# Nanobody variants against a HicB-like antitoxin

The target was a HicB-like antitoxin of toxin-antitoxin system domain-containing protein from Clostridia.

Target sequence: MYKENYDFPAIIINHSSDDYEIRIYDFKEVTVYDDNLDDCYSAIQEALEGEIYKYICLNKEIPKATSIEEISLDYNQTVFNIKINTEEAIKKSKRLGVIVPKEL

Starting nanobody (numbered sequentially, not by an antibody scheme): QVQLVESGGGMVQPGGSLRLSCAASGFIVHKSMMSWVRRAPGKGPEWVSTIWRGSAYADYADSVKGRFTISRDNAKNTLYLQMNSLKPEDTALYYCAKVDLIGDGAEWYWGQGTQVTVSS

The predicted pose of the binder on its target:
Amino acid sequence: MYKENYDFPAIIINHSSDDYEIRIYDFKEVTVYDDNLDDCYSAIQEALEGEIYKYICLNKEIPKATSIEEISLDYNQTVFNIKINTEEAIKKSKRLGVIVPKEL
Amino acid sequence: QVQLVESGGGMVQPGGSLRLSCAASGFIVHKSMMSWVRRAPGKGPEWVSTIWRGSAYADYADSVKGRFTISRDNAKNTLYLQMNSLKPEDTALYYCAKVDLIGDGAEWYWGQGTQVTVSS
């Protein structure tokens, strides 16, 4: 059974000026890179929503979120919780995955 | 202005490999959600793979998982689809697509497509 909402720690890594990475701690493959931090925030949200949708479609157990307090950060890193609403993730991912123009 | 030009299709025997390319202009491939979609003869469009904005993270249709790999070269502003272990059912016109999620919908930008034919 899947929860209505999920929160996962996301690590912001500031590699250099205009070189940002955001990675989901509990989903190691879910990471984005951009030279604009706001674009990075929106991109990681979309990627995680897609990943949650994939787990649901495959009837897989979603990983337990690691507590922010348990995460050790390097000097160039910060952490925040990214919130995912399951219904919104499904709706967005269905639009992406099944919305292919009929007149291709 | 968004332009997408696919290439690299051709005829290949079952078990063979092809690499499709999609040269993009008018936008930055790395900052866009990019997909491959295919249309087999007499069938509707079938989603193949998506690579997320800013990420190496990608997703695949079950029918191609483990055989196909989507990637991009940011320096060349080009999207790729590496297709291995090709099967006759992979025969299709393959389209590169840029997808923008807007409100409740999506805007799709397509190339002309490149033909892949897998037969003995």

All structures and binding changes described here were computed predictions, and none was measured in the laboratory.

Step 1. The variant with serine in place of Trp52, in the binder's CDR2, showed poorer predicted binding than the starting design. The tryptophan had rested against Glu46, Ala47 and Gly50 on a target helix, whereas the serine variant could not be placed reliably on the target. A small polar side chain probably left too little surface to cover this patch. The starting design remained the running best.

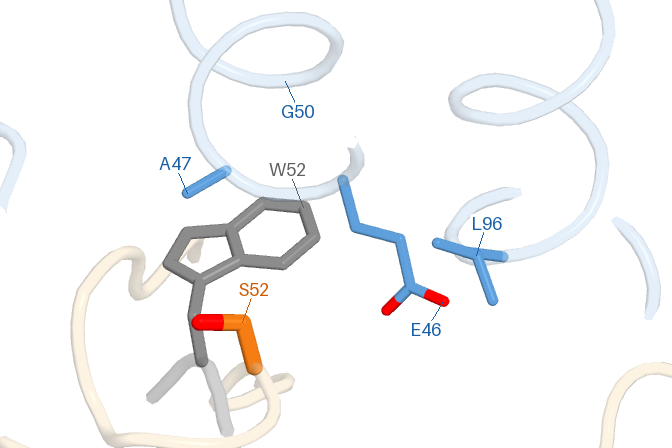
Serine (orange) in place of binder Trp52 (gray), with target Glu46, Ala47, Gly50 and Leu96 in blue. Each close-up shows one of several predicted models, with close polar atoms joined by dashes; the text goes by what most predictions agree on, which may be fewer bonds.

Step 2. Asparagine in place of Arg53, in CDR2, produced much weaker predicted binding. The arginine had formed a salt bridge with target Glu46, hydrogen-bonded to target Ser42 and lain against target Ala43. No dependable binding mode emerged for the variant, suggesting that a short, neutral amide lacked the reach or charge needed here. The edit was dropped.

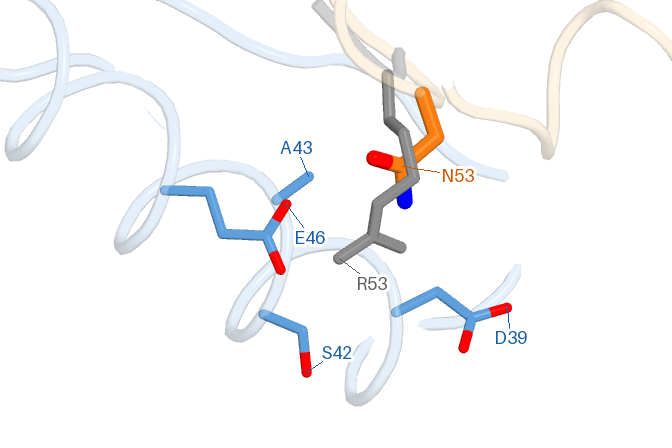
Asparagine in place of binder Arg53, with target Asp39, Ser42, Ala43 and Glu46.

Step 3. The effect of tyrosine in place of Gly103 on modelled binding, judged against the running best, was neutral. This CDR3 glycine had only grazed target Arg95, and the tyrosine found no consistent partner, so the added ring apparently contributed little. Binder Asp104 also lost its backbone hydrogen bond to target Arg95. Glycine was retained.

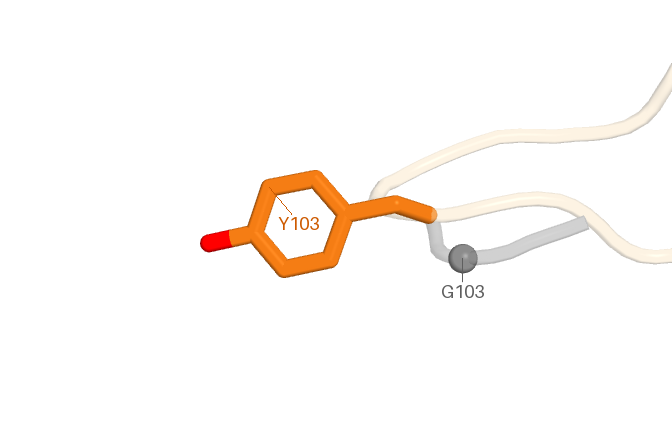
Tyrosine in place of binder Gly103, with no target residue near enough to be drawn.

Step 4. Tyrosine in place of Trp52 was predicted to make the nanobody a tighter binder than the running best. The tyrosine covered the same target residues, Glu46, Ala47 and Gly50, while binder Tyr57 gained contact with target Val30. The smaller ring may have fitted the helix surface more comfortably, although the unchanged partners offered no clear explanation. The edit was carried forward.

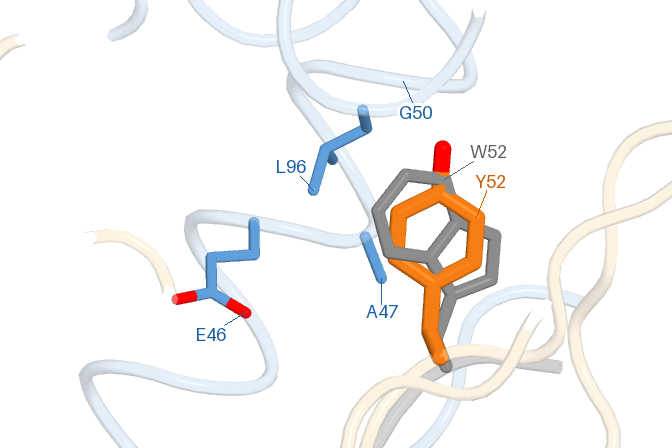
Tyrosine in place of binder Trp52, with target Glu46, Ala47, Gly50 and Leu96.

Step 5. For the binder carrying tryptophan in place of Tyr52 and glycine in place of Asp104, the computed association was disfavored relative to the running best. The tryptophan still met target Ala47 and Gly50 but exchanged target Glu46 for Val98. In CDR3, glycine preserved the backbone hydrogen bond to target Arg95, which required no side chain. Reversal of step 4 could have accounted for the decline, but the glycine's own effect was not isolated. Neither edit was kept.

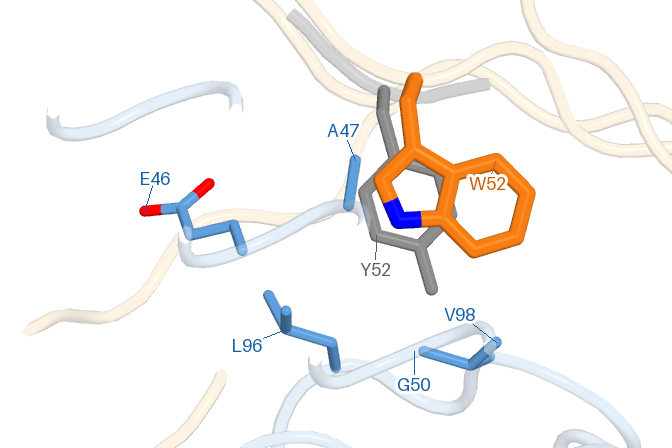
Tryptophan in place of binder Tyr52, with target Glu46, Ala47, Gly50, Leu96 and Val98.

Step 6. Together, leucine in place of Tyr57 (CDR2) and isoleucine in place of Val99 (CDR3) boosted predicted binding. The leucine settled against target Ala47, giving up the tyrosine's packing and its hydrogen bonds to target Glu51 and Lys54. The isoleucine had no persistent contact, whereas the valine had touched target Leu96. Meanwhile, binder Arg53 gained a hydrogen bond to the backbone of target Asp39 and packed against target Ser42. The benefit may therefore have been indirect, and it could not be assigned to either edit alone. Both entered the running best.

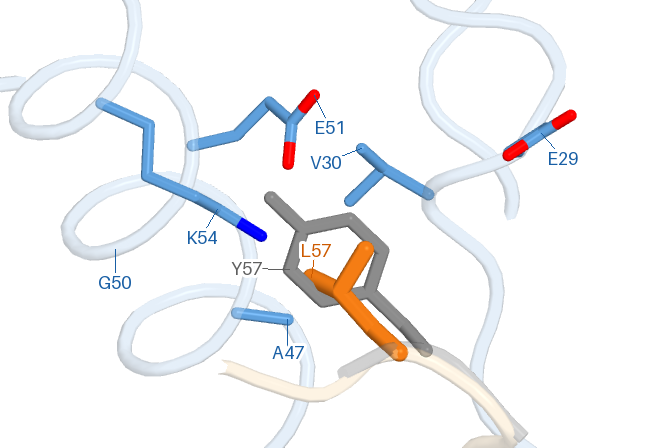
Leucine in place of binder Tyr57, with target Glu29, Val30, Ala47, Gly50, Glu51 and Lys54.

Step 7. The variant with tryptophan in place of Ala58, in CDR2, showed much poorer predicted binding. The alanine had made only slight contact with target Lys54, and the tryptophan formed a backbone hydrogen bond to it. However, the salt bridge from binder Asp59 to that lysine disappeared, as did the bond from binder Arg53 to target Asp39. Accommodating the bulky ring may have disturbed the loop's polar contacts. Alanine was retained.

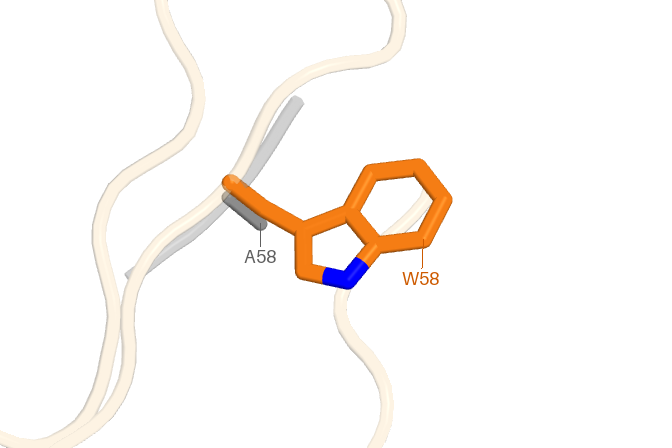
Tryptophan in place of binder Ala58, with no target residue near enough to be drawn.

Step 8. Valine in place of Tyr52 produced essentially unaltered binding in the prediction. Of the tyrosine's partners, valine reached only target Ala47, and the nanobody shifted. Its framework residues Val37 and Pro45 left target Val100, while binder Trp47 met target Ile99 and binder Arg53 packed against target Glu46. Taken with the serine result, this suggested that position 52 needed some nonpolar bulk but not necessarily a ring. Tyrosine stayed.

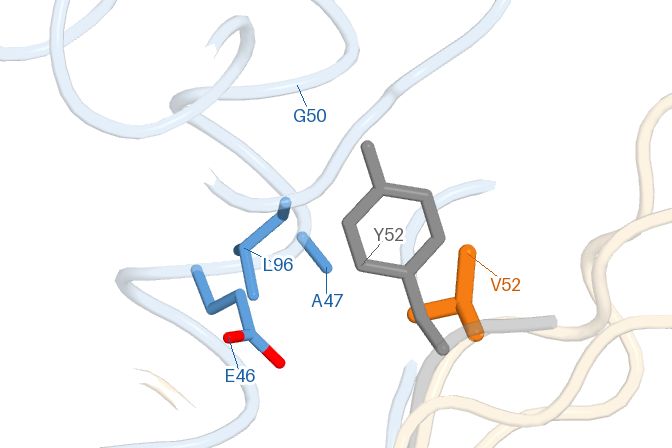
Valine in place of binder Tyr52, with target Glu46, Ala47, Gly50 and Leu96.

Step 9. The effect of tryptophan in place of Asp104 on computed binding, judged against the running best, was a reduction. By this stage the aspartate only brushed target Arg95. The tryptophan made a backbone hydrogen bond to that residue and lay against target Glu88 and Lys91, but binder Trp110 parted from target Pro101 and binder Arg53 lost its bond to target Asp39. These losses may have outweighed the new local contacts. The edit was discarded.

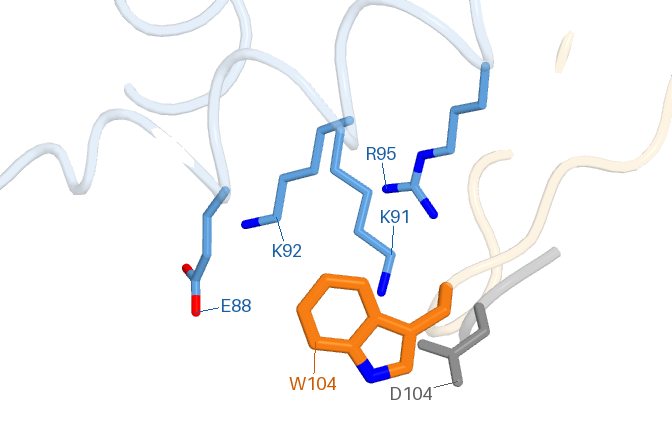
Tryptophan in place of binder Asp104, with target Glu88, Lys91, Lys92 and Arg95.

Step 10. Glutamine in place of Lys31, in CDR1, was predicted to make the nanobody a looser binder than the running best. The lysine had formed salt bridges with an acidic cluster on the target, comprising Asp34, Asp35 and Asp39. Glutamine scarcely engaged these residues, and the nanobody changed position. A polar but uncharged side chain thus seemed an inadequate partner for the cluster, and lysine was retained.

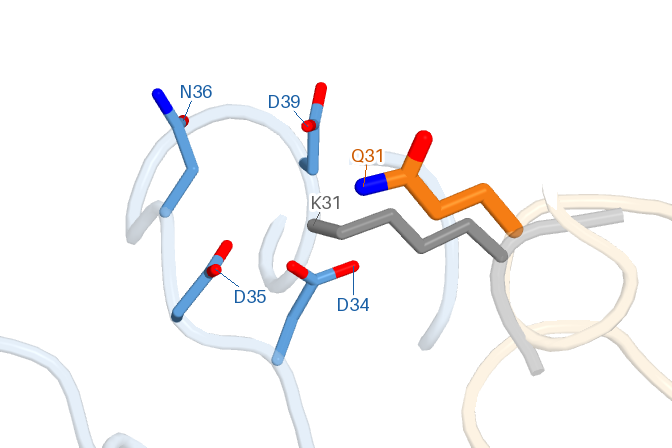
Glutamine in place of binder Lys31, with target Asp34, Asp35, Asn36 and Asp39.

Step 11. For the binder carrying asparagine in place of Leu57, the modelled association was on par with the running best. Contact with target Ala47 gave way to a hydrogen bond to the backbone of target Glu29. As the nanobody moved, its framework lost packing against target Val100 and Leu104, but binder Asp62 gained a salt bridge with target Lys102. The gains and losses appeared to balance. Leucine was kept.

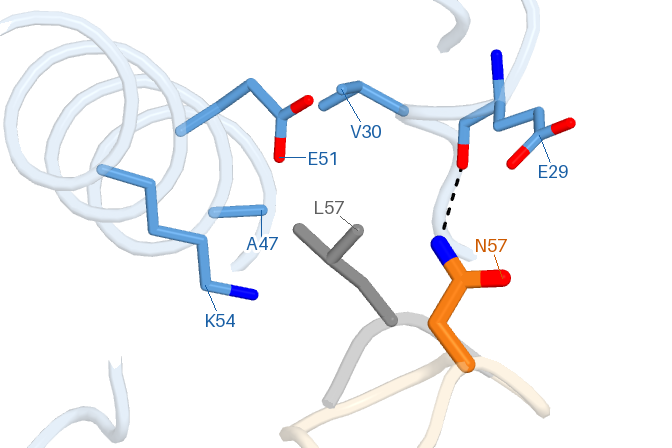
Asparagine in place of binder Leu57, with target Glu29, Val30, Ala47, Glu51 and Lys54.

Step 12. Valine in place of Leu101, in CDR3, left predicted binding much as it was. Both side chains rested on target Leu96, suggesting that the shorter one sufficed for this hydrophobic contact. The binder's framework again lost packing against target Val100 and gained it against target Ile99, with no evident net effect. The edit was not adopted.

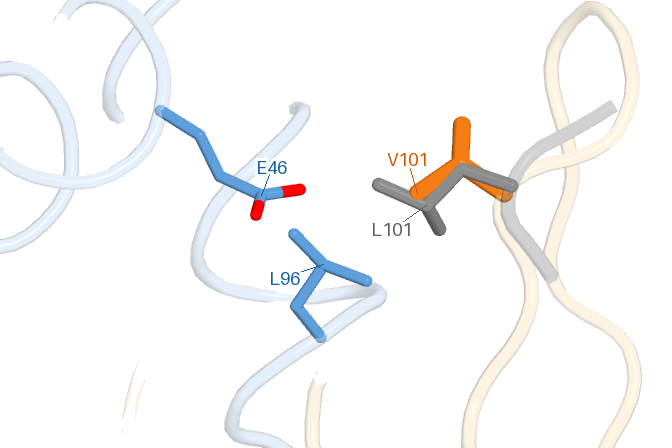
Valine in place of binder Leu101, with target Glu46 and Leu96.

Step 13. The variant with leucine in place of Trp108, in CDR3, showed essentially unchanged predicted binding. The tryptophan had spanned Val100 and Pro101 in the target's C-terminal tail, whereas leucine reached only the proline. Elsewhere, binder Ser55 regained contact with target Val32. The full aromatic surface appeared dispensable, but the running best kept its tryptophan.

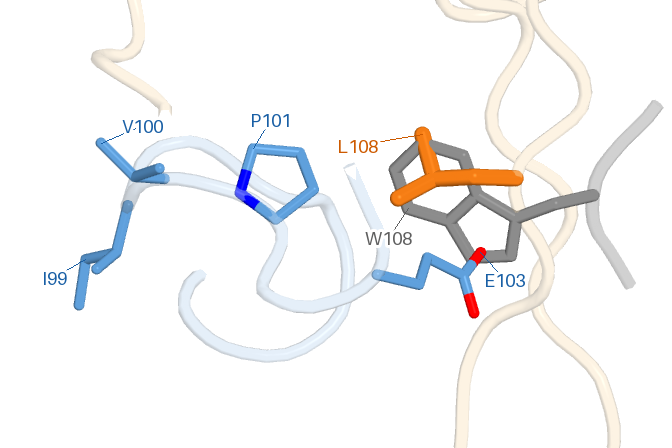
Leucine in place of binder Trp108, with target Ile99, Val100, Pro101 and Glu103.

Step 14. Leucine in place of Lys31 produced much weaker computed binding. The edit removed the charge that had paired with target Asp34, Asp35 and Asp39, and the modelled complex was too uncertain for new contacts to be assigned. Together with the glutamine variant, this pointed to a need for positive charge, with a hydrophobic side chain especially ill suited to the carboxylates. Lysine again stayed.

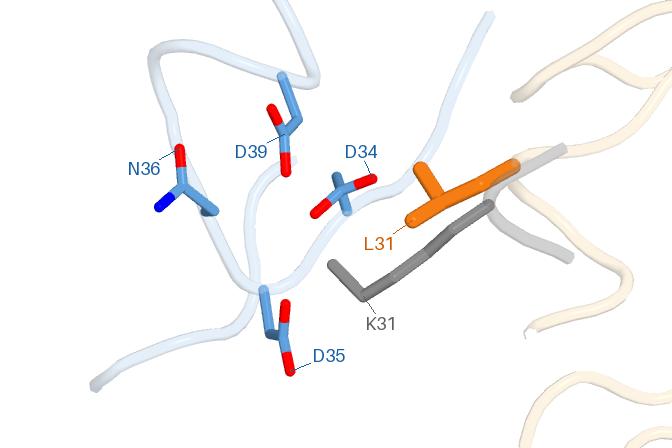
Leucine in place of binder Lys31, with target Asp34, Asp35, Asn36 and Asp39.

Step 15. The effect of proline in place of Ala56 on predicted binding, judged against the running best, was an improvement. This CDR2 alanine had lacked a stable partner, whereas proline sat against Thr31 on a target strand. Its binder neighbors Ser55 and Leu57 gained contact with target Val32 and Glu29, respectively. Proline restricts the backbone and may have held the loop in a shape that suited the strand. The gain came even though binder Asp59 approached the like-charged target Glu51 and binder Arg53 lost its bond to target Asp39. The edit was carried forward.

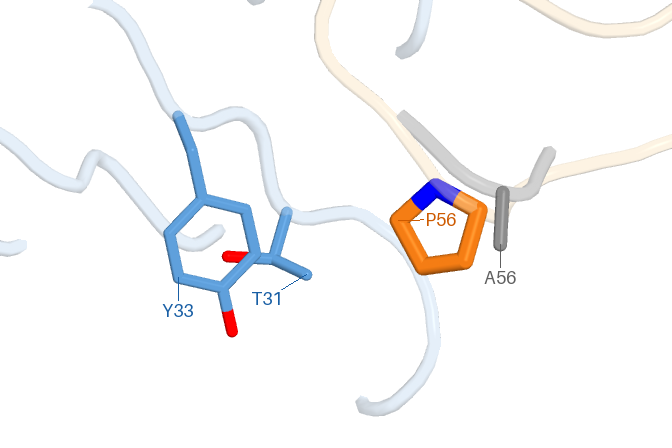
Proline in place of binder Ala56, with target Thr31 and Tyr33.

Step 16. Arginine in place of the binder's Ile99 was predicted to make the nanobody a tighter binder. In the running best, the isoleucine had come to touch target Leu96. Arginine preserved that contact and added a hydrogen bond to the backbone of target Arg95, consistent with its aliphatic stem and hydrogen-donating tip. The nanobody also shifted: its Tyr52 left target Glu46, Ala47 and Gly50 and hydrogen-bonded to target Lys54, its Trp47 met target Pro101, and its Pro56 met target Tyr33. The new bond and the rearrangement may both have contributed. This variant became the running best.

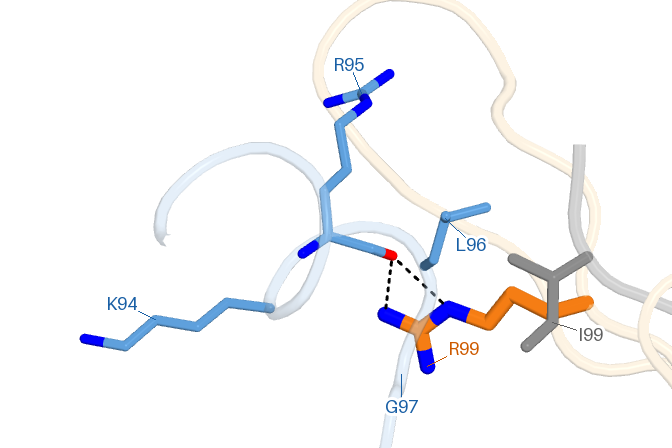
Arginine in place of binder Ile99, with target Lys94, Arg95, Leu96 and Gly97.

Step 17. For the binder carrying tryptophan in place of Arg99, the computed association was strongly disfavored relative to the running best. The ring lay against target Leu96 and Ile99 but did not reproduce the hydrogen bond to target Arg95. The nanobody moved again, separating its Trp47 from target Ile99 and Pro101 and its Tyr52 from target Lys54. Hydrophobic bulk apparently could not sustain the arrangement seen with arginine, which was retained.

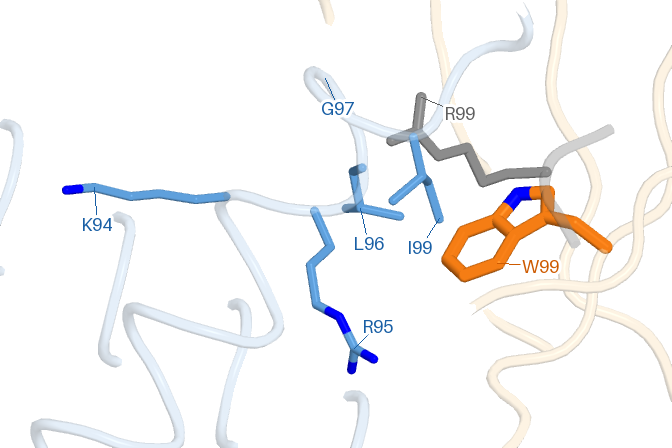
Tryptophan in place of binder Arg99, with target Lys94, Arg95, Leu96, Gly97 and Ile99.

Step 18. Glutamate in place of Gly54, in CDR2, reduced predicted binding. The main-chain hydrogen bond with target Tyr33 survived, and the new side chain touched target Asp34 and Ala43. However, it brought negative charge close to target Asp34 and Asp39, and binder Lys31 lost its salt bridge with target Asp35. Repulsion from the acidic cluster was a likely cause, perhaps compounded by crowding. The edit was dropped.

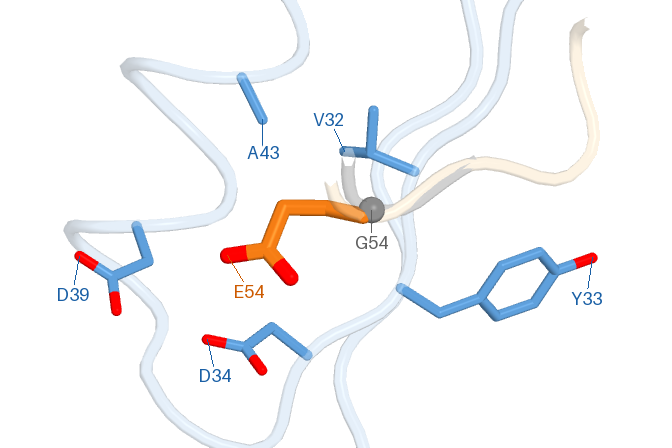
Glutamate in place of binder Gly54, with target Val32, Tyr33, Asp34, Asp39 and Ala43.

Step 19. The variant with lysine in place of Arg53 showed about the same predicted binding as the running best. Lysine maintained the salt bridge with target Glu46 and the packing against target Ala43, but not the hydrogen bonds to target Ser42. Set beside the asparagine variant, this implied that a long, positively charged side chain mattered more than those bonds. Arginine was kept.

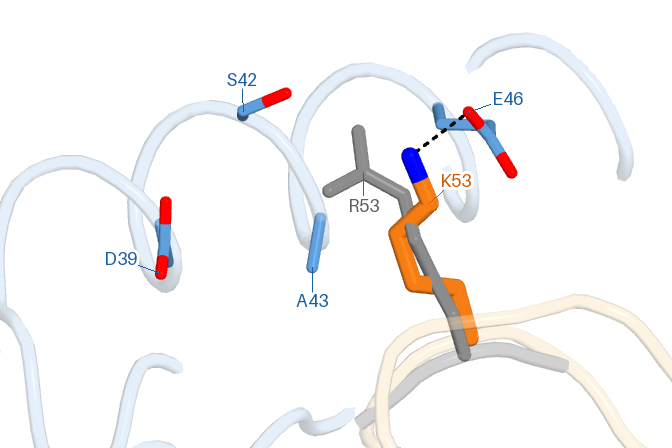
Lysine in place of binder Arg53, with target Asp39, Ser42, Ala43 and Glu46.

The best design overall was that of step 16, which had a confidently modelled interface and was predicted to bind far better than the starting design. It carried tyrosine in place of Trp52, proline in place of Ala56, leucine in place of Tyr57 and arginine in place of Val99.

Final sequence: QVQLVESGGGMVQPGGSLRLSCAASGFIVHKSMMSWVRRAPGKGPEWVSTIYRGSPLADYADSVKGRFTISRDNAKNTLYLQMNSLKPEDTALYYCAKRDLIGDGAEWYWGQGTQVTVSS

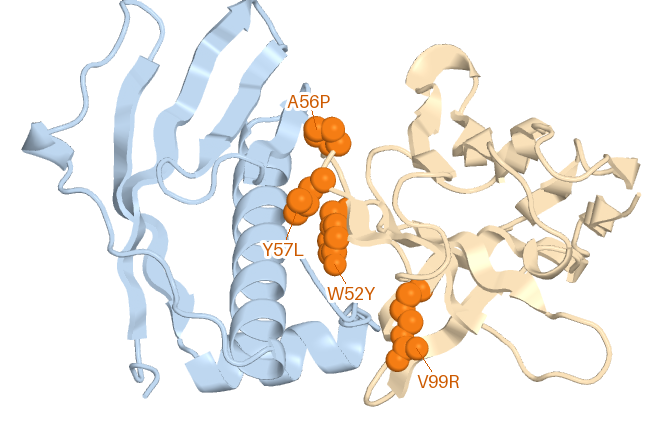
The whole final complex, with the target in pale blue, the binder in pale orange and the side chains that differ from the start as orange spheres.

Overall, the predictions favored a binder that met the target's acidic patches with long, positively charged side chains: lysine at position 31 for target Asp34, Asp35 and Asp39, and arginine or lysine at position 53 for target Glu46. They also favored a CDR2 lying closely along the target strand from Thr31 to Tyr33, with binder Gly54 and Ser55 supplying hydrogen bonds and binder Pro56 adding packing. At binder position 52, tyrosine was preferred to tryptophan, and valine matched tyrosine in the design where it was tried.

Around target Arg95 and Leu96, the predictions favored arginine at binder position 99, which combined packing with a hydrogen bond to the target backbone, and accepted either leucine or valine at position 101. In the best design, the framework residue Trp47 covered Ile99 and Pro101 of the target's tail. Binder positions 57 and 108 allowed some latitude, tolerating asparagine and leucine, respectively.

The binder features that the predictions disfavored were an uncharged residue at 31, a short polar residue at 52 or 53, negative charge at 54, and tryptophan at 58, 99 or 104, where new local contacts came with the loss of others across the interface.